Side-chain chemistry of a minibinder against a Mediterraneibacter nucleoside hydrolase

This site on a Mediterraneibacter nucleoside hydrolase posed a mixed chemical problem: a binder had to pair with the exposed backbone of a strand, cover nonpolar side chains on neighbouring helices, and accommodate the charged groups among them. The starting design, a 68-residue minibinder, met the strand with its N-terminal loop and the helices mainly with its first helix.

Target sequence: MVMMGGTIAMRGNVSPMGEANVTGDPEACDKVFLSGMDVTAVGLDVTMKVRLKREHMEWLNRRRSARAAKAVSFLNRALEYYWYGNQMQNYCIDDCPLHDPLAAMYAGTTGILRTETRRARVECEGTYTRGMIVTDLREHPIPGGDIHFAVEADADRAIREFLSAFWEEESNKTV

Starting binder: GRRKVILSNPYNENQAIVSLLFAMPKGNDELFEDVRESLGSKGEKIAEILEETEDKDEAFDKILDFLS

Structure prediction before any mutation:
């Protein structure tokens, strides 16, 4: 299972320590952590470092395949709206973190992220910490889930992989 | 062995839609279905388009028109 959510070393985005997806239902996320499933969490620790910039879109607009024209048009509109919202919340003017797309790409191309396994729980009670992923780095950690957290990204490769979906001819795919 | 992808998107649907737009040109049907399921009611409408439309290129155009 690959999920988009959380943060273990990066600041939160909806609270000081909480990422939006985990904070939306911390109890559910904690149950997933405790489930015994093989879970990989792709969180803000890497998504905030993989950024789609205007220069990438300018490059793509010149090179996208004819088949991808409608998808790229939608992408340009979605990113304009996202850049406006991101500017208001995060003061990022010229780029957009890839959150959900990065998790999706990792499921197909595991070499774009490096993971580390950490004993973890989700904080469900704290006034300031509800939605925090609590990792225990001590030699004898608390009972919890052993979760694979993305801790490093090959940002250039991830961006090239993302763009390749929109400029390469369909000749490289089965039909 | 397949890694199921779960996207939670109550606050930024555009990120999930962008993930869908990535999966379609790659021809990864399993990734596409995982992302579609994550889109809730929009994902259900996309499934209807796929059921009603046999040609993948035509279905793709209809999905993009719906999302536009």
């Amino acid at each position: 299972m690959v999920m988009m959510g959380g943060t273990i070393a990066m600041r939160g985005n909806v609270s000081p320590m909480g990422e939006a997806n985990v904070t939306g239902d911390p109890e559910a996320c904690d149950k997933v952590f405790l489930s015994g499933m093989d879970v990989t969490a792709v969180g803000l620790d890497v998504t905030m470092k993989v950024r789609l910039k205007r220069e990438h879109m300018e490059w793509l607009n010149r090179r996208r395949s004819a088949r991808a024209a409608k998808a790229v048009s939608f992408l340009n509109r979605a990113l304009e709206y996202y850049w406006y919202g991101n500017q208001m919340q995060n003061y990022c003017i010229d780029d957009c973190p890839l959150h959900d797309p990065l998790a999706a790409m990792y499921a197909g191309t595991t070499g774009i992220l490096r993971t580390e396994t950490r004993r973890a729980r989700v904080e469900c009670e704290g006034t300031y910490t509800r939605g925090m992923i609590v990792t225990d780095l001590r030699e004898h950690p608390i009972p919890g889930g052993d979760i694979h957290f993305a801790v490093e990204a090959d940002a250039d490769r991830a961006i090239r992989e993302f763009l390749s979906a929109f400029w390469e001819e369909e000749s490289n795919k089965t039909v | 062995g397949r890694r199921k992808v779960i996207l939670s998107n109550p606050y930024n649907e555009n990120q999930a839609i962008v993930s869908l737009l990535f999966a379609m040109p790659k021809g990864n049907d399993e990734l596409f279905e995982d992302v579609r399921e994550s889109l809730g009611s929009k994902g259900e409408k996309i499934a209807e388009i796929l059921e009603e439309t046999e040609d993948k290129d035509e279905a793709f155009d209809k999905i993009l028109d719906f999302l536009s």

All structures and outcomes here were computed, and no affinity was measured. Each mutant was built on the running best and compared with it.

The L21M mutant had a predicted affinity about equal to that of the running best. Leucine in the binder's first helix had rested against target F74, and the longer, more flexible methionine also reached A71 and F166. Binder S8 meanwhile lost its backbone hydrogen bond to target N21. The wider contact brought no net gain, so leucine stayed.

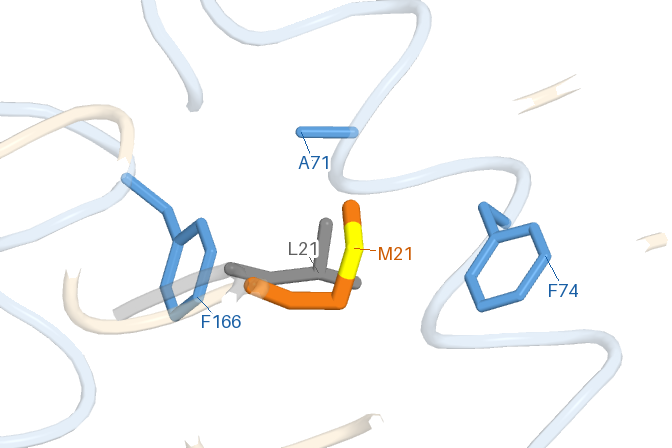
L21M beside target A71, F74 and F166, with the old side chain gray, the new one orange and target residues blue. Throughout, dashed lines are the polar contacts of just the one model drawn; the discussion ignores those that don't recur across predictions.

By the model's reckoning, L31I bound about as well as the running best. In the binder's second helix, isoleucine kept leucine's contact with target A104 and added A107. Binder N14 gained contact with target Y81, while the S8 hydrogen bond was lost. Either isomer seemed to suit this alanine patch, and the substitution was not kept.

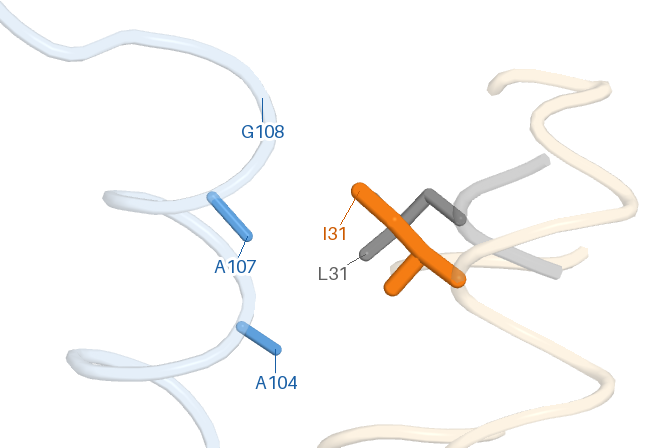
L31I beside target A104, A107 and G108.

With K4R, predicted recognition of the target continued essentially unaltered. This position in the binder's N-terminal loop hydrogen-bonded to target V2 backbone to backbone, which arginine did just as lysine had. Lysine remained.

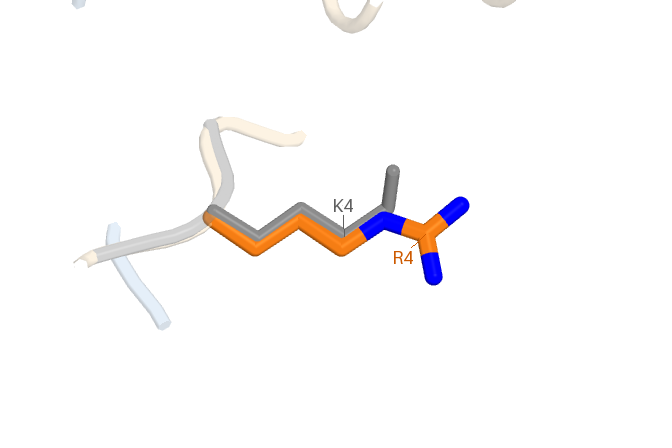
K4R, with no target residue close enough to be drawn.

For R3I, predicted affinity decreased relative to the running best. Arginine in the same loop had lain against target V2 and hydrogen-bonded to T40 and Y106. Isoleucine is shorter and has no polar side-chain group, but the mutant could not be placed reliably on the target, so the cause remained uncertain. It was dropped.

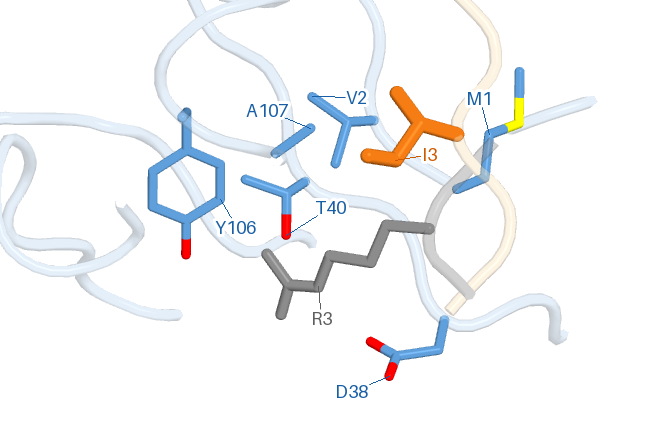
R3I beside target M1, V2, D38, T40, Y106 and A107.

The model made V5N a weaker binder than the running best. Valine, also in the N-terminal loop, had sat against target A104, and the mutant yielded no dependable complex. An amide probably fared poorly against a methyl group that offered no hydrogen bond in return for lost water. Valine was retained.

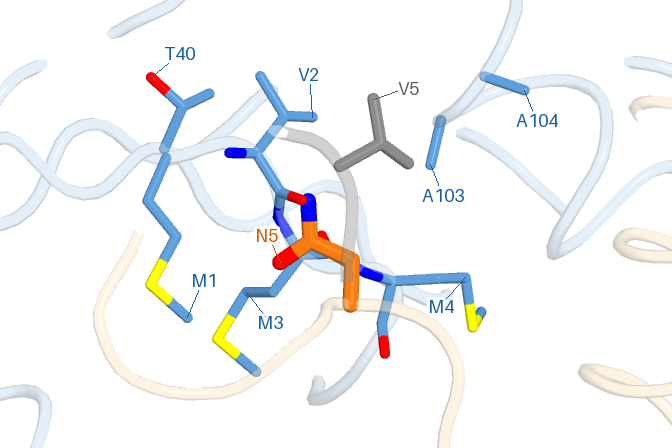
V5N laid onto the earlier design's pose, beside target M1, V2, M3, M4, T40, A103 and A104.

When S19L was made, predicted recognition deteriorated. Serine in the binder's first helix had hydrogen-bonded to the backbone of target D100 and nestled against P101. The mutant's binding geometry was uncertain, but leucine lacks the hydroxyl and may have been too bulky so near the target's main chain. Serine stayed.

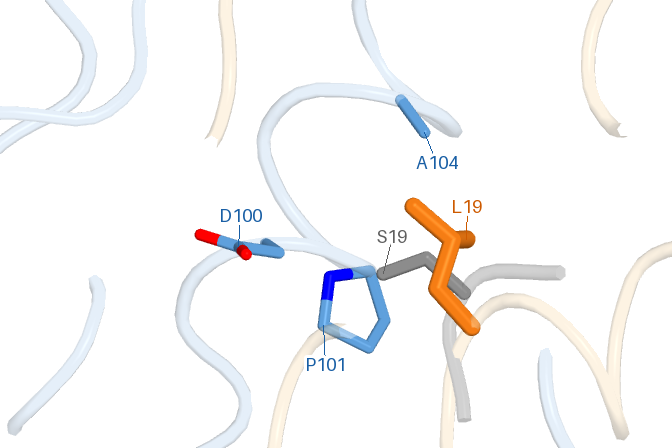
S19L beside target D100, P101 and A104.

The S68D mutant roughly matched the running best in predicted affinity. At the binder's C-terminus, serine's hydrogen bond to target R77 became a salt bridge, while binder R3 lost its bond to target T40. Charge pairs at an interface's edge compete with water and often gain little, as may have happened here. Aspartate was not adopted.

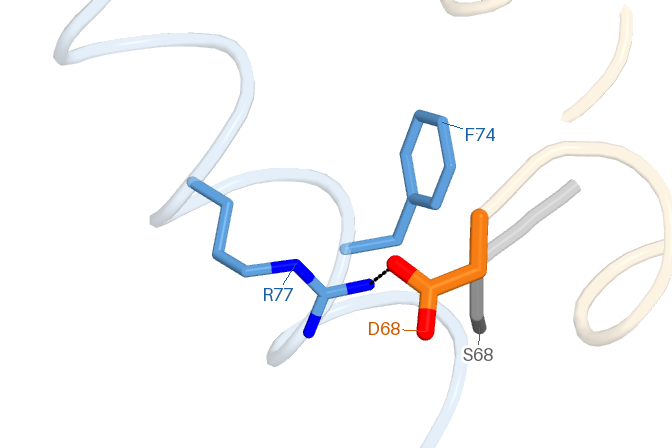
S68D beside target F74 and R77.

As modelled, F22L was about as good a binder as the running best, and it was not kept. Phenylalanine in the first helix had lain against target M105, E161, F162 and A165, whereas leucine touched P101, F162 and F166. A smaller hydrophobe evidently could serve here. Binder P25 lost contact with target A165, and binder R3 lost its hydrogen bonds to target T40 and Y106, suggesting that those bonds alone did not explain the R3I result.

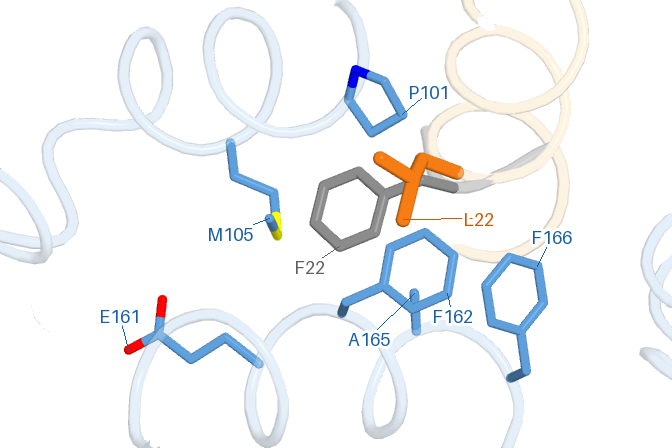
F22L beside target P101, M105, E161, F162, A165 and F166.

With L67R in place, recognition was predicted to worsen. Leucine in the binder's fourth helix had covered target F74, and the mutant gave no trustworthy arrangement. Arginine plausibly made a poorer cover for the ring and brought positive charge near target K70 and R77. Leucine remained.

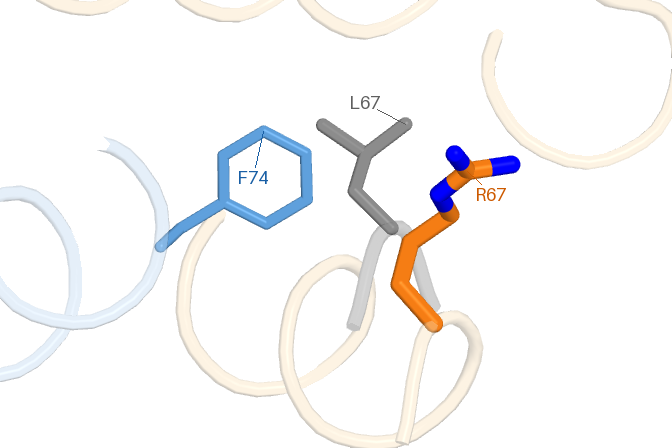
L67R laid onto the earlier design's pose, beside target F74.

For K4M/L21E, predicted affinity fell below that of the running best, and both substitutions were discarded. Binder K4 had paired with the backbone of target V2, and binder L21 had touched target F74. No reliable complex emerged. A carboxylate on a surface that had accepted leucine and methionine was the likelier problem, although neither substitution was tested alone.

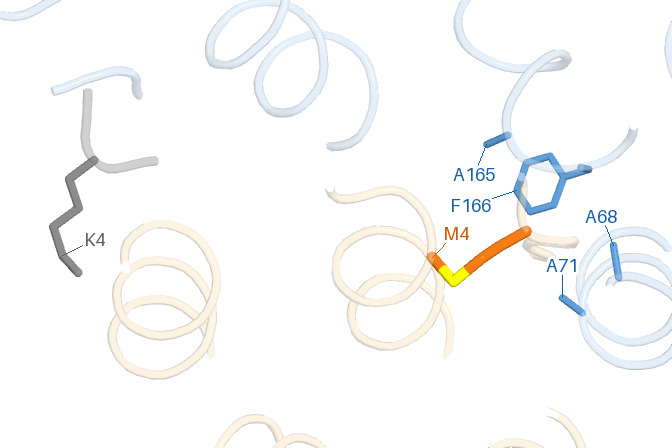
K4M from the double mutant, laid onto the earlier design's pose, with target A68, A71, A165 and F166 drawn.

By the model's estimate, S8D bound about as well as the running best. Serine in the binder's N-terminal loop had made a backbone hydrogen bond to target N21, which aspartate only grazed. Binder N9 came to rest on that target residue instead, and binder R3 lost its bond to target T40. The S8 bond again looked dispensable, but with nothing gained, serine stayed.

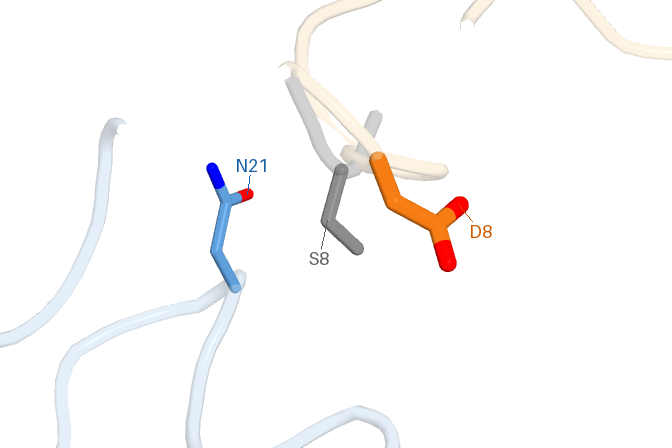
S8D beside target N21.

Once F22Y was made, predicted recognition improved greatly. Tyrosine kept phenylalanine's contacts with target M105, E161, F162 and A165, and its hydroxyl added a hydrogen bond to E161. Binder S8 lost its bond to target N21. Since leucine and phenylalanine had performed alike, the gain probably came from pairing with the carboxylate while preserving the nonpolar fit. This mutant became the running best.

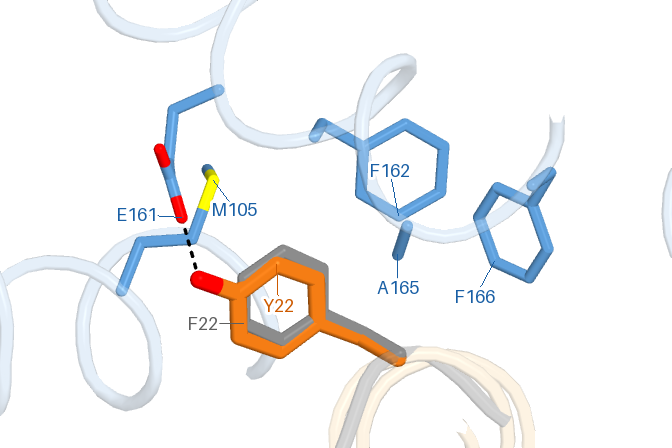
F22Y beside target M105, E161, F162, A165 and F166.

The R3Y/K26N mutant showed a large decrease in predicted affinity and was set aside. In the running best, binder R3 only brushed target V2, while K26 in the first helix formed a salt bridge with target E161, hydrogen-bonded to S164 and lay against A165. The mutant could not be placed with confidence. Short, neutral asparagine could not have kept the salt bridge, but position 3 had already proved sensitive, so either substitution or both could have been responsible.

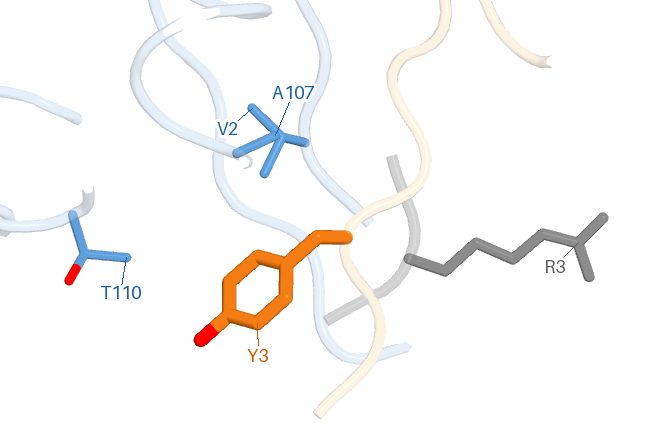
R3Y from the double mutant, beside target V2, A107 and T110.

In the model's judgement, S68N was a stronger binder than the running best. The binder's terminal serine had by now only marginal contact with target F74 and R77. Asparagine lay against F74 and hydrogen-bonded to R77. Its neutral amide may have suited a spot beside both a ring and a charge better than aspartate, though aspartate had been tried before F22Y. S68N was carried forward.

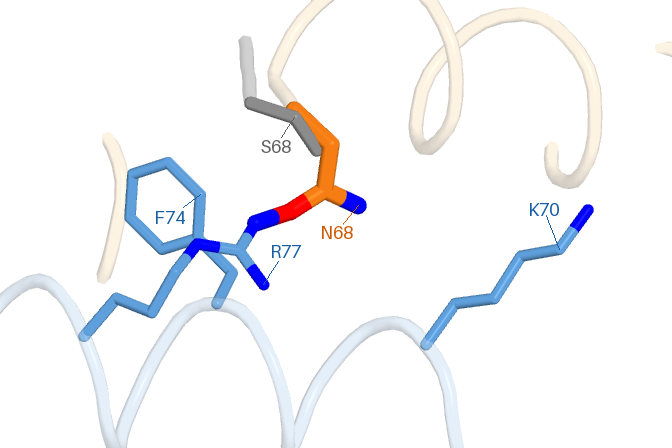
S68N beside target K70, F74 and R77.

With V18D/P25F, recognition was predicted to improve. Both positions lay in the binder's first helix. Valine had touched target L75, P101 and F162, of which aspartate kept only L75. Proline had touched target A165, whereas phenylalanine spread across R67, A68, A71, A165 and F166. Binder N14 also gained contact with target F74. The ring's broad coverage may have outweighed the loss at position 18, but neither substitution was isolated. Both entered the running best.

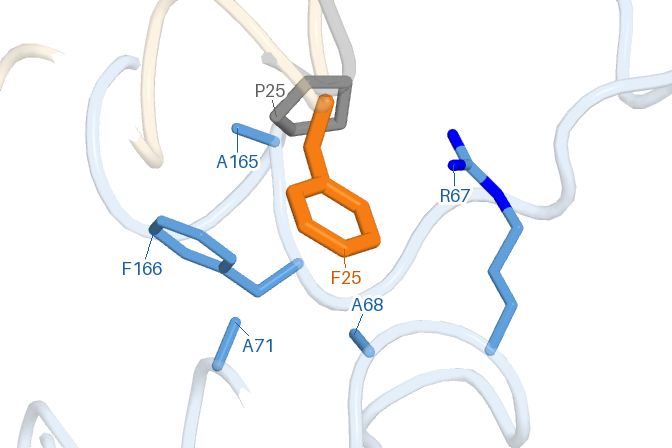
P25F from the double mutant, beside target R67, A68, A71, A165 and F166.

For Q15Y/K26V, predicted affinity decreased relative to the running best. Glutamine in the binder's first helix had hydrogen-bonded to the backbone of target P97, H99 and D100 and lain against H99, D100 and P101, whereas tyrosine touched only Y82. Valine at position 26 kept target A165 but lost the E161 salt bridge and S164 hydrogen bond. Binder L21 gained target L75, and binder N14 lost target F74 and A78. The missing polar contacts probably explained the decline, though the cost could not be divided between the substitutions. Neither was kept.

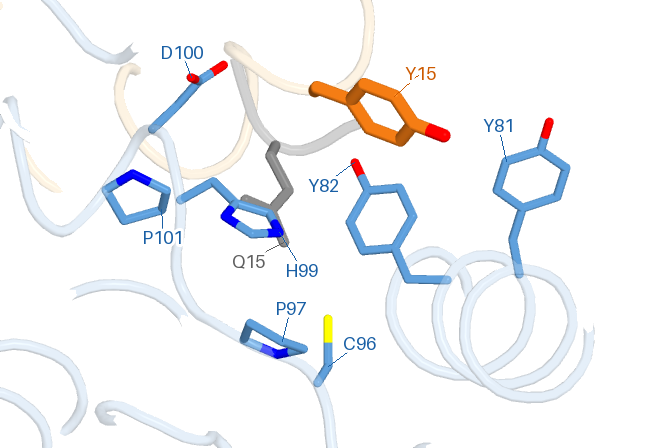
Q15Y from the double mutant, beside target Y81, Y82, C96, P97, H99, D100 and P101.

The best design overall was V18D/F22Y/P25F/S68N, predicted to bind far better than the start and with a confidently modelled interface.

Final binder: GRRKVILSNPYNENQAIDSLLYAMFKGNDELFEDVRESLGSKGEKIAEILEETEDKDEAFDKILDFLN

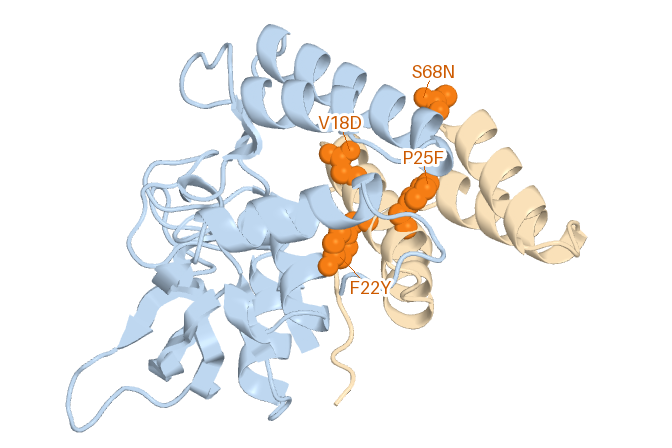
The whole final complex, with the target pale blue, the binder pale orange and side chains that differ from the start as orange spheres.

The predictions favored a first helix that combined nonpolar coverage with well-placed hydrogen bonds. Binder Y22 had the clearest support, with its ring against target M105, F162 and A165 and its hydroxyl at E161. The favored design also had a large aromatic at binder position 25 near target A71 and F166, a hydrophobe at 21 on target F74, glutamine at 15 and a small hydroxyl at 19 bonding to the backbone around target D100, and lysine at 26 pairing with target E161. At the edges, it paired the backbone of binder K4 and I6 with the target strand, set V5 and L31 against target A104, and placed a neutral amide at 68 by target R77. Binder D61 and D65 formed salt bridges with target K70, although neither was varied.

The predictions argued against replacing binder R3 with a hydrophobe, putting an amide at 5, adding nonpolar bulk at 19 or placing arginine at 67. Less certainly, because the evidence came from double mutants, they disfavored a carboxylate at 21 and the loss of Q15 or K26.